# Antibody design against nucleoid-associated protein E2O71_01140

The target was the bacterial nucleoid-associated protein E2O71_01140, possibly a single domain of it. Its site was mostly helical, with acidic, basic and nonpolar side chains, and bordered by strand residues and a glycine-rich loop.

Target sequence: MSRPPPDLTQMLQQAQELGGKLKRVQDELRHRTARATVGGGMVEVTVNGRMELVSVRINPQAVDPRDVEMLQDLVVAAVNQAMRRAQEMAQQAMQEAIGVPLGDVMGLLGSSG

The binder was an antibody Fv with heavy (HC) and light (LC) chains.

Starting design: VH: EVQLEESGPELVKPGASVKISCKASGYSSILPGMNWLRQKPGQGLEWIGWVDGSETKYNEKFKDKATLTADTSSSIVYMHLSSLTSDDNAVYFCTRKLYSKDVTYWGEGTLLTVSS VL: DILMTQTPLSLPVSLGDQASISCRSSQSLLLYNGDNDLEWYLQKPGQSPTLLIYKASNRASGVPDRFSGSGSGTDFTLKISRVEAEDLGVYYCFQDLKFPYTFGAGTKLEVK

Structure prediction before any mutation:
Amino acid sequence: MSRPPPDLTQMLQQAQELGGKLKRVQDELRHRTARATVGGGMVEVTVNGRMELVSVRINPQAVDPRDVEMLQDLVVAAVNQAMRRAQEMAQQAMQEAIGVPLGDVMGLLGSSG
Amino acid sequence: EVQLEESGPELVKPGASVKISCKASGYSSILPGMNWLRQKPGQGLEWIGWVDGSETKYNEKFKDKATLTADTSSSIVYMHLSSLTSDDNAVYFCTRKLYSKDVTYWGEGTLLTVSS
Amino acid sequence: DILMTQTPLSLPVSLGDQASISCRSSQSLLLYNGDNDLEWYLQKPGQSPTLLIYKASNRASGVPDRFSGSGSGTDFTLKISRVEAEDLGVYYCFQDLKFPYTFGAGTKLEVK
Repeated sequence: MSRPPPDLTQMLQQAQELGGKLKRVQDELRHRTARATVGGGMVEVTVNGRMELVSVRINPQAVDPRDVEMLQDLVVAAVNQAMRRAQEMAQQAMQEAIGVPLGDVMGLLGSSG
Repeated sequence: EVQLEESGPELVKPGASVKISCKASGYSSILPGMNWLRQKPGQGLEWIGWVDGSETKYNEKFKDKATLTADTSSSIVYMHLSSLTSDDNAVYFCTRKLYSKDVTYWGEGTLLTVSS
Repeated sequence: DILMTQTPLSLPVSLGDQASISCRSSQSLLLYNGDNDLEWYLQKPGQSPTLLIYKASNRASGVPDRFSGSGSGTDFTLKISRVEAEDLGVYYCFQDLKFPYTFGAGTKLEVK
């Protein structure tokens, strides 16, 4: 037999519980990291689950004053890749905590940080 | 300044293999990553894969057809296409995205013709 | 894989008309920072594709302001406010959010 639908009070309590779970996961994500390397290891970027940069490491061999554009591009590429991995990590953590795989939820949570 | 120079047109027989090259100009010996694309006559664009000095990524559709390699010291990437048939007739492009400026450089394309 | 669906596949126009091309992705292209990893290219006959729009809405250098991109998430639109003869060709949308990178099937803009 299917469950009877919850009344309005139960729906509000479930919404508050979901909000609490999301807040706890969002707080936990500050301590989870994702990392990316580009240029065969020349630039490495680490980002946390709140989309904050944690560290940038640049191999000195990637630094050439005649080609600053290359270094700029490697840094942007590494940051973008690390951010994408962090976003996926955060979405996975939300899915595991609440059982809802919603990309839209991650957009709302990212803006609160 | 980045320019992408592809090897010239190829006319080959069925069953043969071919190696297409793409040379990136620049001052650095670092190879940032290069894409390979295919466009059959009158059809759309398909992404084959990506290669840099240490990694490769493939579209699963092409994993048994294409092998991507790089020579970092000369700033050349290569695409080896095996067991050629007329289904492989296409123009093959190499590309490089410059993320710092949101621009993509394209090679002129390499025309591959497989005929008896 | 992210499927990119373009409509229409053929778009006959009269010069001076407005043209509108739709691209829909099977997954959201929206990043944490509000950008979308969606580009629009124009390929003229016998040429390599050229970039028109990056990050869904930004015109590439040298692209006339009659071209505009809009949309977010999974639904994107390219508009040409007054089609000129030099605008004829095939338009592609493209995503580089996730491997494998994928293109739409293309929209051929041609004179009626």

Numbering runs sequentially along each chain shown, and binder residues carry an HC or LC label. All structures and binding outcomes described here were predicted by computer, and none was measured.

## The HC loops and the central helix

HC Ser100Thr + LC Leu31Phe ranked about level with the starting design and was not kept. HC Thr100 preserved the backbone hydrogen bond to target Asp73 and added packing against target Gln72 and Val76. LC Phe31 reached target Asn80 and Met83 as well as Arg84, where the leucine had rested. Touching more of the helix was not enough to improve the prediction.

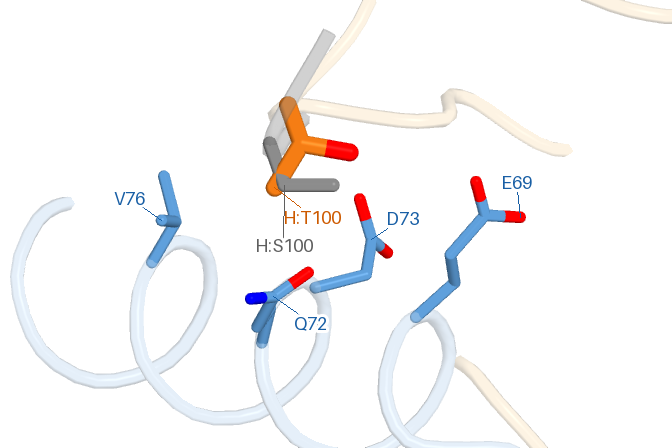
HC Ser100Thr is shown with target Glu69, Gln72, Asp73 and Val76, with the old side chain gray, the new one orange and target residues blue. Only one of the repeated predictions is pictured each time, with dashes for its possible hydrogen bonds; only those that persist from model to model count as bonds in the text.

HC Leu31Ile + HC Leu98Gly came out far behind the starting design. HC Leu31 had only grazed target Gly39, while HC Leu98 had lain against target Asp73. The variant could not be placed reliably on the target. Glycine may have removed support and loosened CDR-H3, but neither replacement was tested alone.

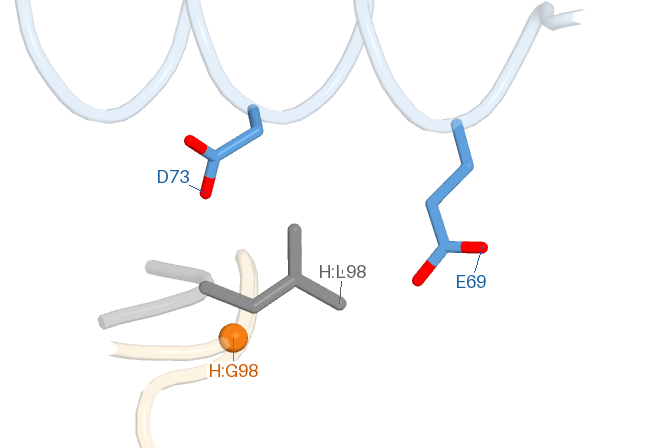
HC Leu98Gly is overlaid on the earlier design's pose, beside target Glu69 and Asp73.

HC Tyr99Asp + HC Ser100Arg ranked better and became the best design so far. Both old residues had made backbone hydrogen bonds to target Asp73. HC Asp99 gave up the tyrosine's packing against target Val76 and Ala77 and hydrogen-bonded to target Asn80. HC Arg100 formed salt bridges with target Glu69 and Asp73, bonded to the Glu69 backbone and lay along target Gln72 and Val76.

Elsewhere, HC Arg96 lost its bridge to target Asp73, and HC Asp52 met target Val38. Arginine can span two acids a helical turn apart, which plausibly helped, although the gain belonged to the pair.

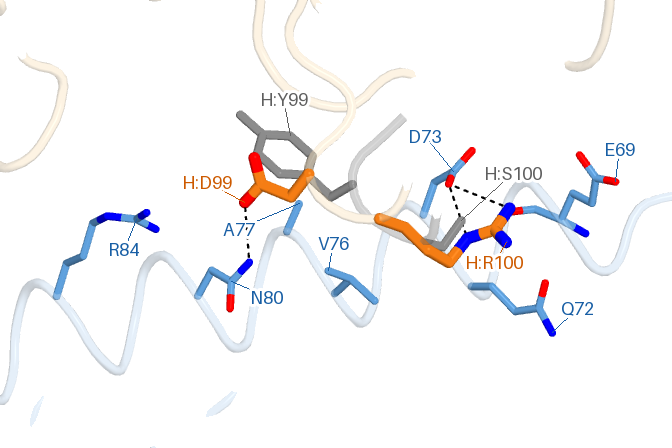
HC Tyr99Asp + HC Ser100Arg is shown with target Glu69, Gln72, Asp73, Val76, Ala77, Asn80 and Arg84.

## The flanking loops and their nonpolar patches

With HC Gly53Ser + LC Asp37Asn, the prediction fell behind the best design so far. HC position 53 only brushed target Gly40 with either residue. The salt bridge from LC Asp37 to target Arg84 became a hydrogen bond from a neutral amide. Losing that charge pairing was the likelier cost, despite a new contact between LC Leu31 and target Gln87.

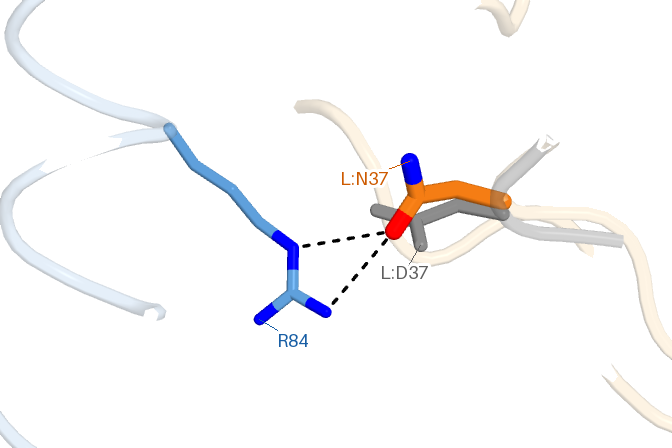
LC Asp37Asn is shown beside target Arg84.

HC Tyr27Gly + HC Leu98Lys ranked far worse. In the best design so far, HC Tyr27 hydrogen-bonded to target Asp73, which HC Leu98 now scarcely reached. The variant gave no dependable model of the complex, so its contacts could not explain the loss. Removing an aromatic ring or charging a nonpolar position may have disturbed the loops.

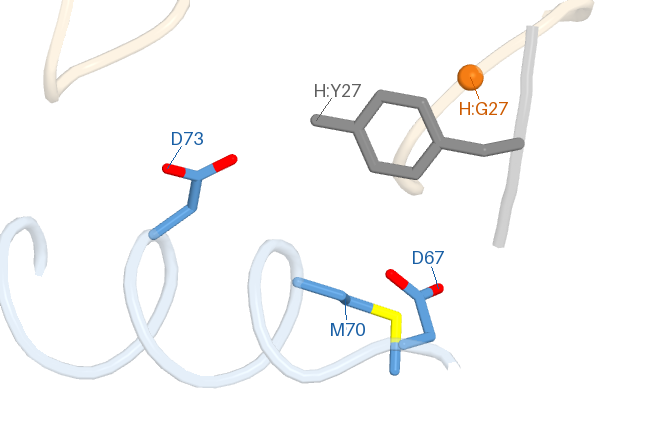
HC Tyr27Gly is shown with target Asp67, Met70 and Asp73.

LC Tyr32Met + LC Leu97Gln came out behind. LC Tyr32 had rested against target Met51 and Met83, with a backbone hydrogen bond to target Gln87. Methionine kept Met51 and reached target Met106 but lost the other two, and HC Ile30 slipped off target Met70. LC position 97 stayed at the fringe of target Arg84 and Gln87, making the missing ring the more plausible cause.

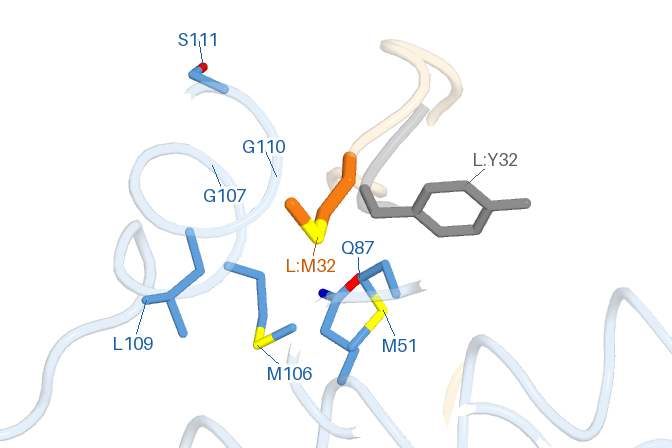
LC Tyr32Met is shown with target Met51, Gln87, Met106 and nearby residues.

HC Lys57Arg + LC Leu31Met left the ranking essentially unchanged and was not carried forward. HC position 57 still held a positive charge near target Arg85. LC Met31 added target Met83 to the existing contact with target Arg84, which also gained a salt bridge from HC Asp99 and a backbone hydrogen bond with LC Asp96. The contacts did not explain why these additions brought no benefit.

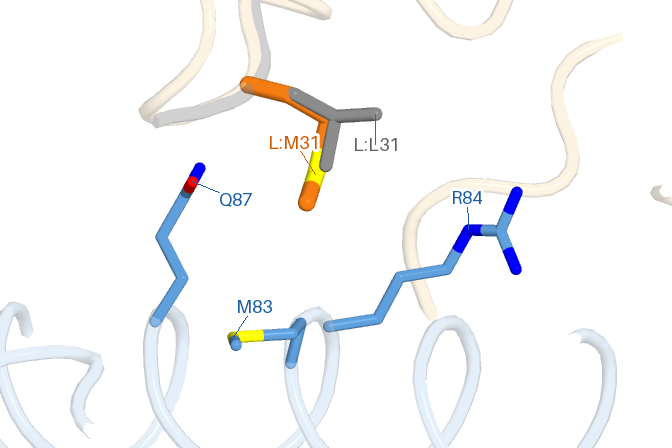
LC Leu31Met is shown with target Met83, Arg84 and Gln87.

HC Ile30Trp + HC Arg96Tyr fell far behind in the prediction. HC Ile30 had fitted against target Gly39, Met42, Met70 and Leu74, and tryptophan traded Gly39 for target Gln61. HC Arg96 had only skimmed target Met70, and tyrosine there made no consistent contact. HC Asp52 gained a backbone bond with target Gly40, while LC Leu31 lost target Arg84. The bulky indole may have altered the fit, or the arginine may have supported the loop structure.

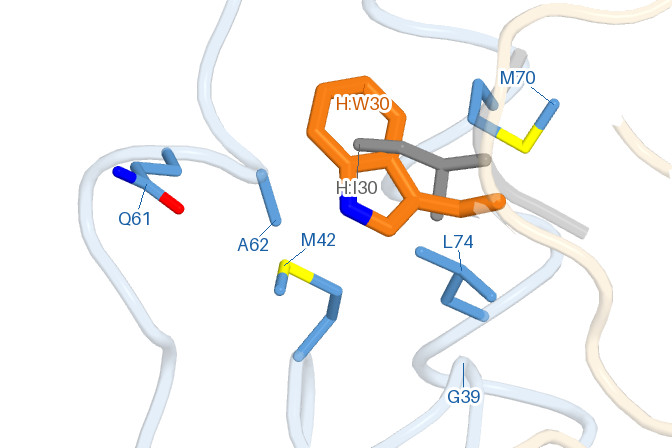
HC Ile30Trp is shown with target Gly39, Met42, Gln61, Ala62, Met70 and Leu74.

HC Pro32Met + LC Tyr32Met ranked worse. At HC position 32, packing moved from target Leu74 and Ala77 to Asp73 and Leu74. LC Met32 kept target Met51 and the backbone bond to Gln87 but lost Met83, and LC Leu31 left target Arg84. Both variants carrying LC Met32 thus lost Met83 and fell behind, suggesting that tyrosine covered this patch better.

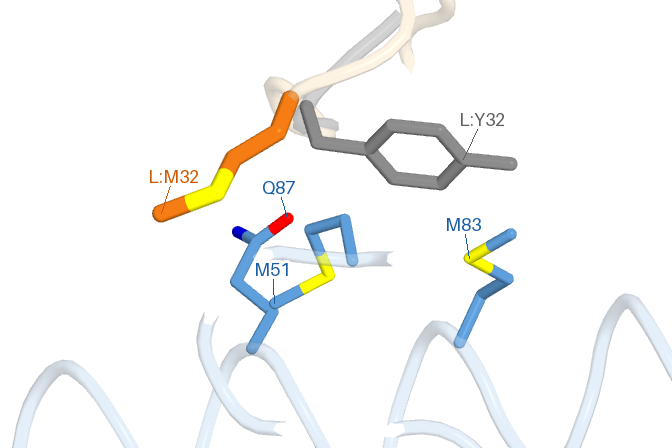
LC Tyr32Met is shown with target Met51, Met83 and Gln87.

## Along the charged face of the helix

HC Pro32Glu + HC Asp99His came out far behind. HC Glu32 lost the proline's contact with target Leu74 and lay against target Asp73, probably an unfavorable meeting of like charges. HC His99 touched target Ala77 instead of hydrogen-bonding to Asn80. HC Asp52 also lost its contacts with target Val38 and Gly39. Either replacement could have contributed.

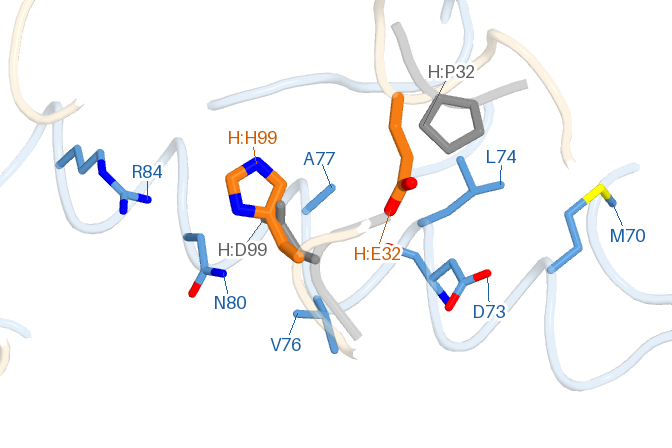
HC Pro32Glu + HC Asp99His is shown with target residues including Asp73, Leu74, Ala77, Asn80 and Arg84.

LC Leu31Phe + LC Lys98Arg came out ahead, and both replacements were carried forward. LC Phe31 covered target Met83 as well as Arg84, while LC Arg98 lay against target Glu88 as the lysine had. Target Arg84 gained a salt bridge from HC Asp99 and a backbone bond with LC Asp96, and HC Lys101 paired with target Asp73.

An aromatic ring suits methionine and the aliphatic stem of arginine. However, LC Phe31 had already appeared in a variant that ranked level, as had the new bonds to Arg84. The gain may therefore have depended on LC Arg98 or on the combination with the altered CDR-H3.

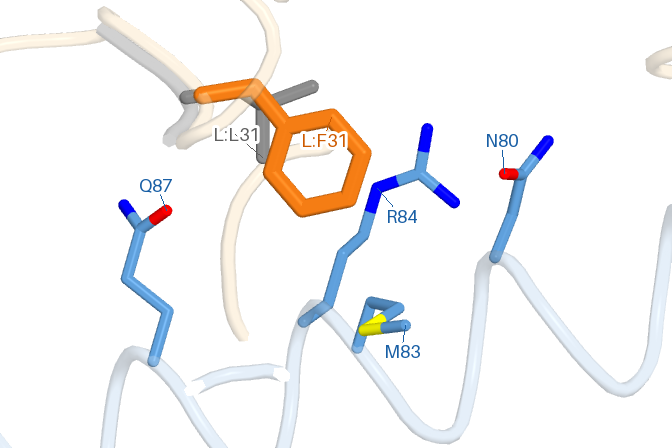
LC Leu31Phe is shown with target Asn80, Met83, Arg84 and Gln87.

HC Pro32Leu + HC Glu55Asp ranked better and became the best design so far. HC Pro32 had by then only marginal contact with the target, whereas leucine settled against target Asp73 and Leu74. HC Asp55 kept the salt bridge to target Arg85 with a shorter side chain. HC Arg100 lost its bond to the target Glu69 backbone, and HC Lys101 its bridge to target Asp73.

Fuller nonpolar packing may have helped. Yet HC Met32 had reached the same residues in a variant that ranked worse, so those contacts alone did not establish the cause.

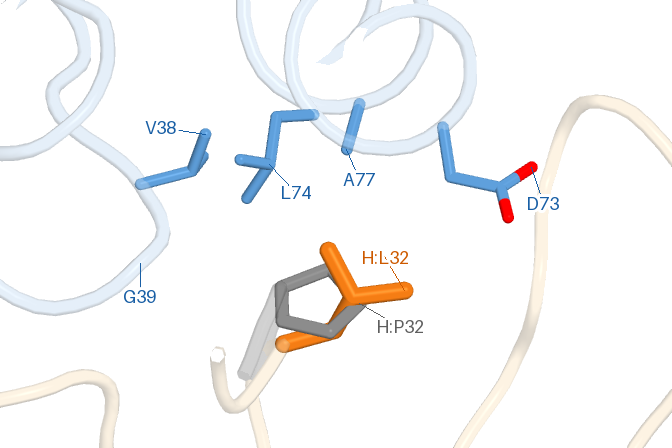
HC Pro32Leu is shown with target Val38, Gly39, Asp73, Leu74 and Ala77.

HC Arg100Thr + LC Phe31Leu ranked worse. HC Thr100 hydrogen-bonded to target Asp73 and touched Val76, but the arginine's bridges to Glu69 and Asp73 were gone. LC Leu31 no longer reached target Met83, and target Arg84 lost its bonds with HC Asp99 and LC Asp96. The decline probably reflected losses at one or both of these patches.

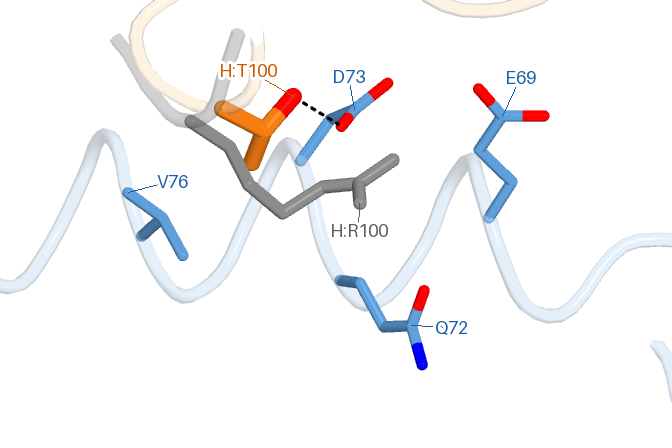
HC Arg100Thr is shown with target Glu69, Gln72, Asp73 and Val76.

The prediction put HC Leu31Tyr + HC Asp55Arg far behind. HC Leu31 had sat at the edge of target Gly39 and Gly40, and HC Asp55 had paired with target Arg85. No reliable arrangement of the complex emerged. Repulsion between the two arginines was a reasonable explanation, although crowding by the tyrosine could not be excluded.

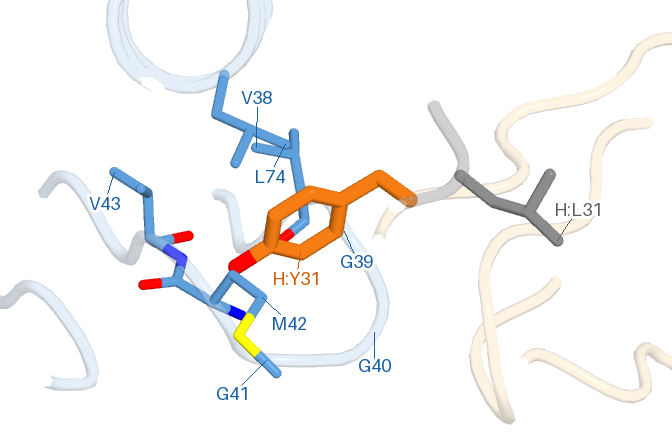
HC Leu31Tyr is overlaid on the earlier design's pose, beside target Val38 through Val43 and Leu74.

HC Arg100Tyr + LC Leu30Phe ranked far worse. HC Tyr100 hydrogen-bonded to target Gln72 and lay against Gln72 and Asp73, without the arginine's salt bridges. LC position 30 kept its backbone bond to target Gln87. The binder shifted, and HC Asp99 lost target Asn80 and Arg84. Together with the HC Arg100Thr variant, this suggested that neutral contacts were a poor substitute for the positive charge.

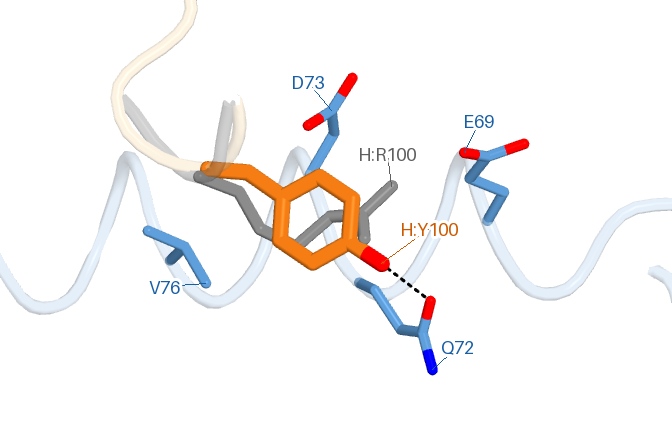
HC Arg100Tyr is shown with target Glu69, Gln72, Asp73 and Val76.

## The whole interface

The best design overall carried HC Pro32Leu + HC Glu55Asp + HC Tyr99Asp + HC Ser100Arg + LC Leu31Phe + LC Lys98Arg. It ranked far better than the start, and its interface was predicted with confidence.

Final design: VH: EVQLEESGPELVKPGASVKISCKASGYSSILLGMNWLRQKPGQGLEWIGWVDGSDTKYNEKFKDKATLTADTSSSIVYMHLSSLTSDDNAVYFCTRKLDRKDVTYWGEGTLLTVSS VL: DILMTQTPLSLPVSLGDQASISCRSSQSLLFYNGDNDLEWYLQKPGQSPTLLIYKASNRASGVPDRFSGSGSGTDFTLKISRVEAEDLGVYYCFQDLRFPYTFGAGTKLEVK

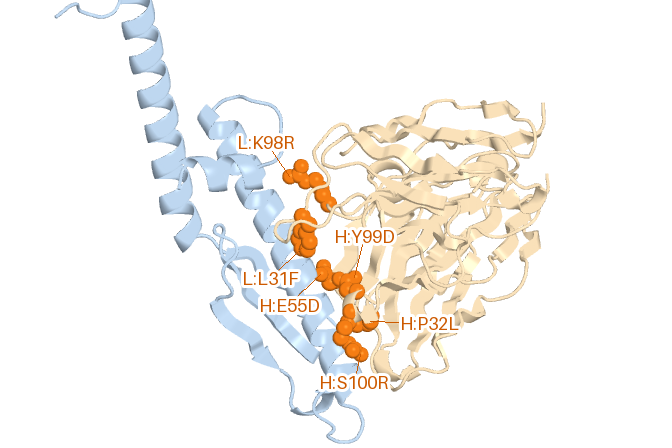
The final complex is shown with the target pale blue, the binder pale orange and side chains that differ from the start as orange spheres.

The predictions favored complementary charges along the helix. Target Glu69 and Asp73 took a long cation at HC Arg100, with HC Lys101 also bridging Glu69. Target Arg84 took acids at HC Asp99 and LC Asp37, target Arg85 paired with HC Asp55, and target Glu88 formed a salt bridge with LC Arg98.

They also favored two kinds of nonpolar packing. Branched aliphatic side chains at HC Ile30 and HC Leu32 covered the patch of target Met42, Met70 and Leu74, beside the hydrogen bonds from HC Asp52 to the target Gly39 and Gly40 backbone. Aromatic rings at LC Phe31 and LC Tyr32 covered target Met51, Met83 and Arg84.

Because replacements came in pairs, each single-position preference remained an inference. On that evidence, the predictions favored keeping the charges at HC positions 55, 99 and 100 and LC position 37, and avoiding an acid at HC position 32 or methionine at LC position 32. They also argued against glycine at HC position 27, glycine or lysine at HC position 98, and large aromatics at HC positions 30, 31 and 96, even where the original residue had little contact with the target.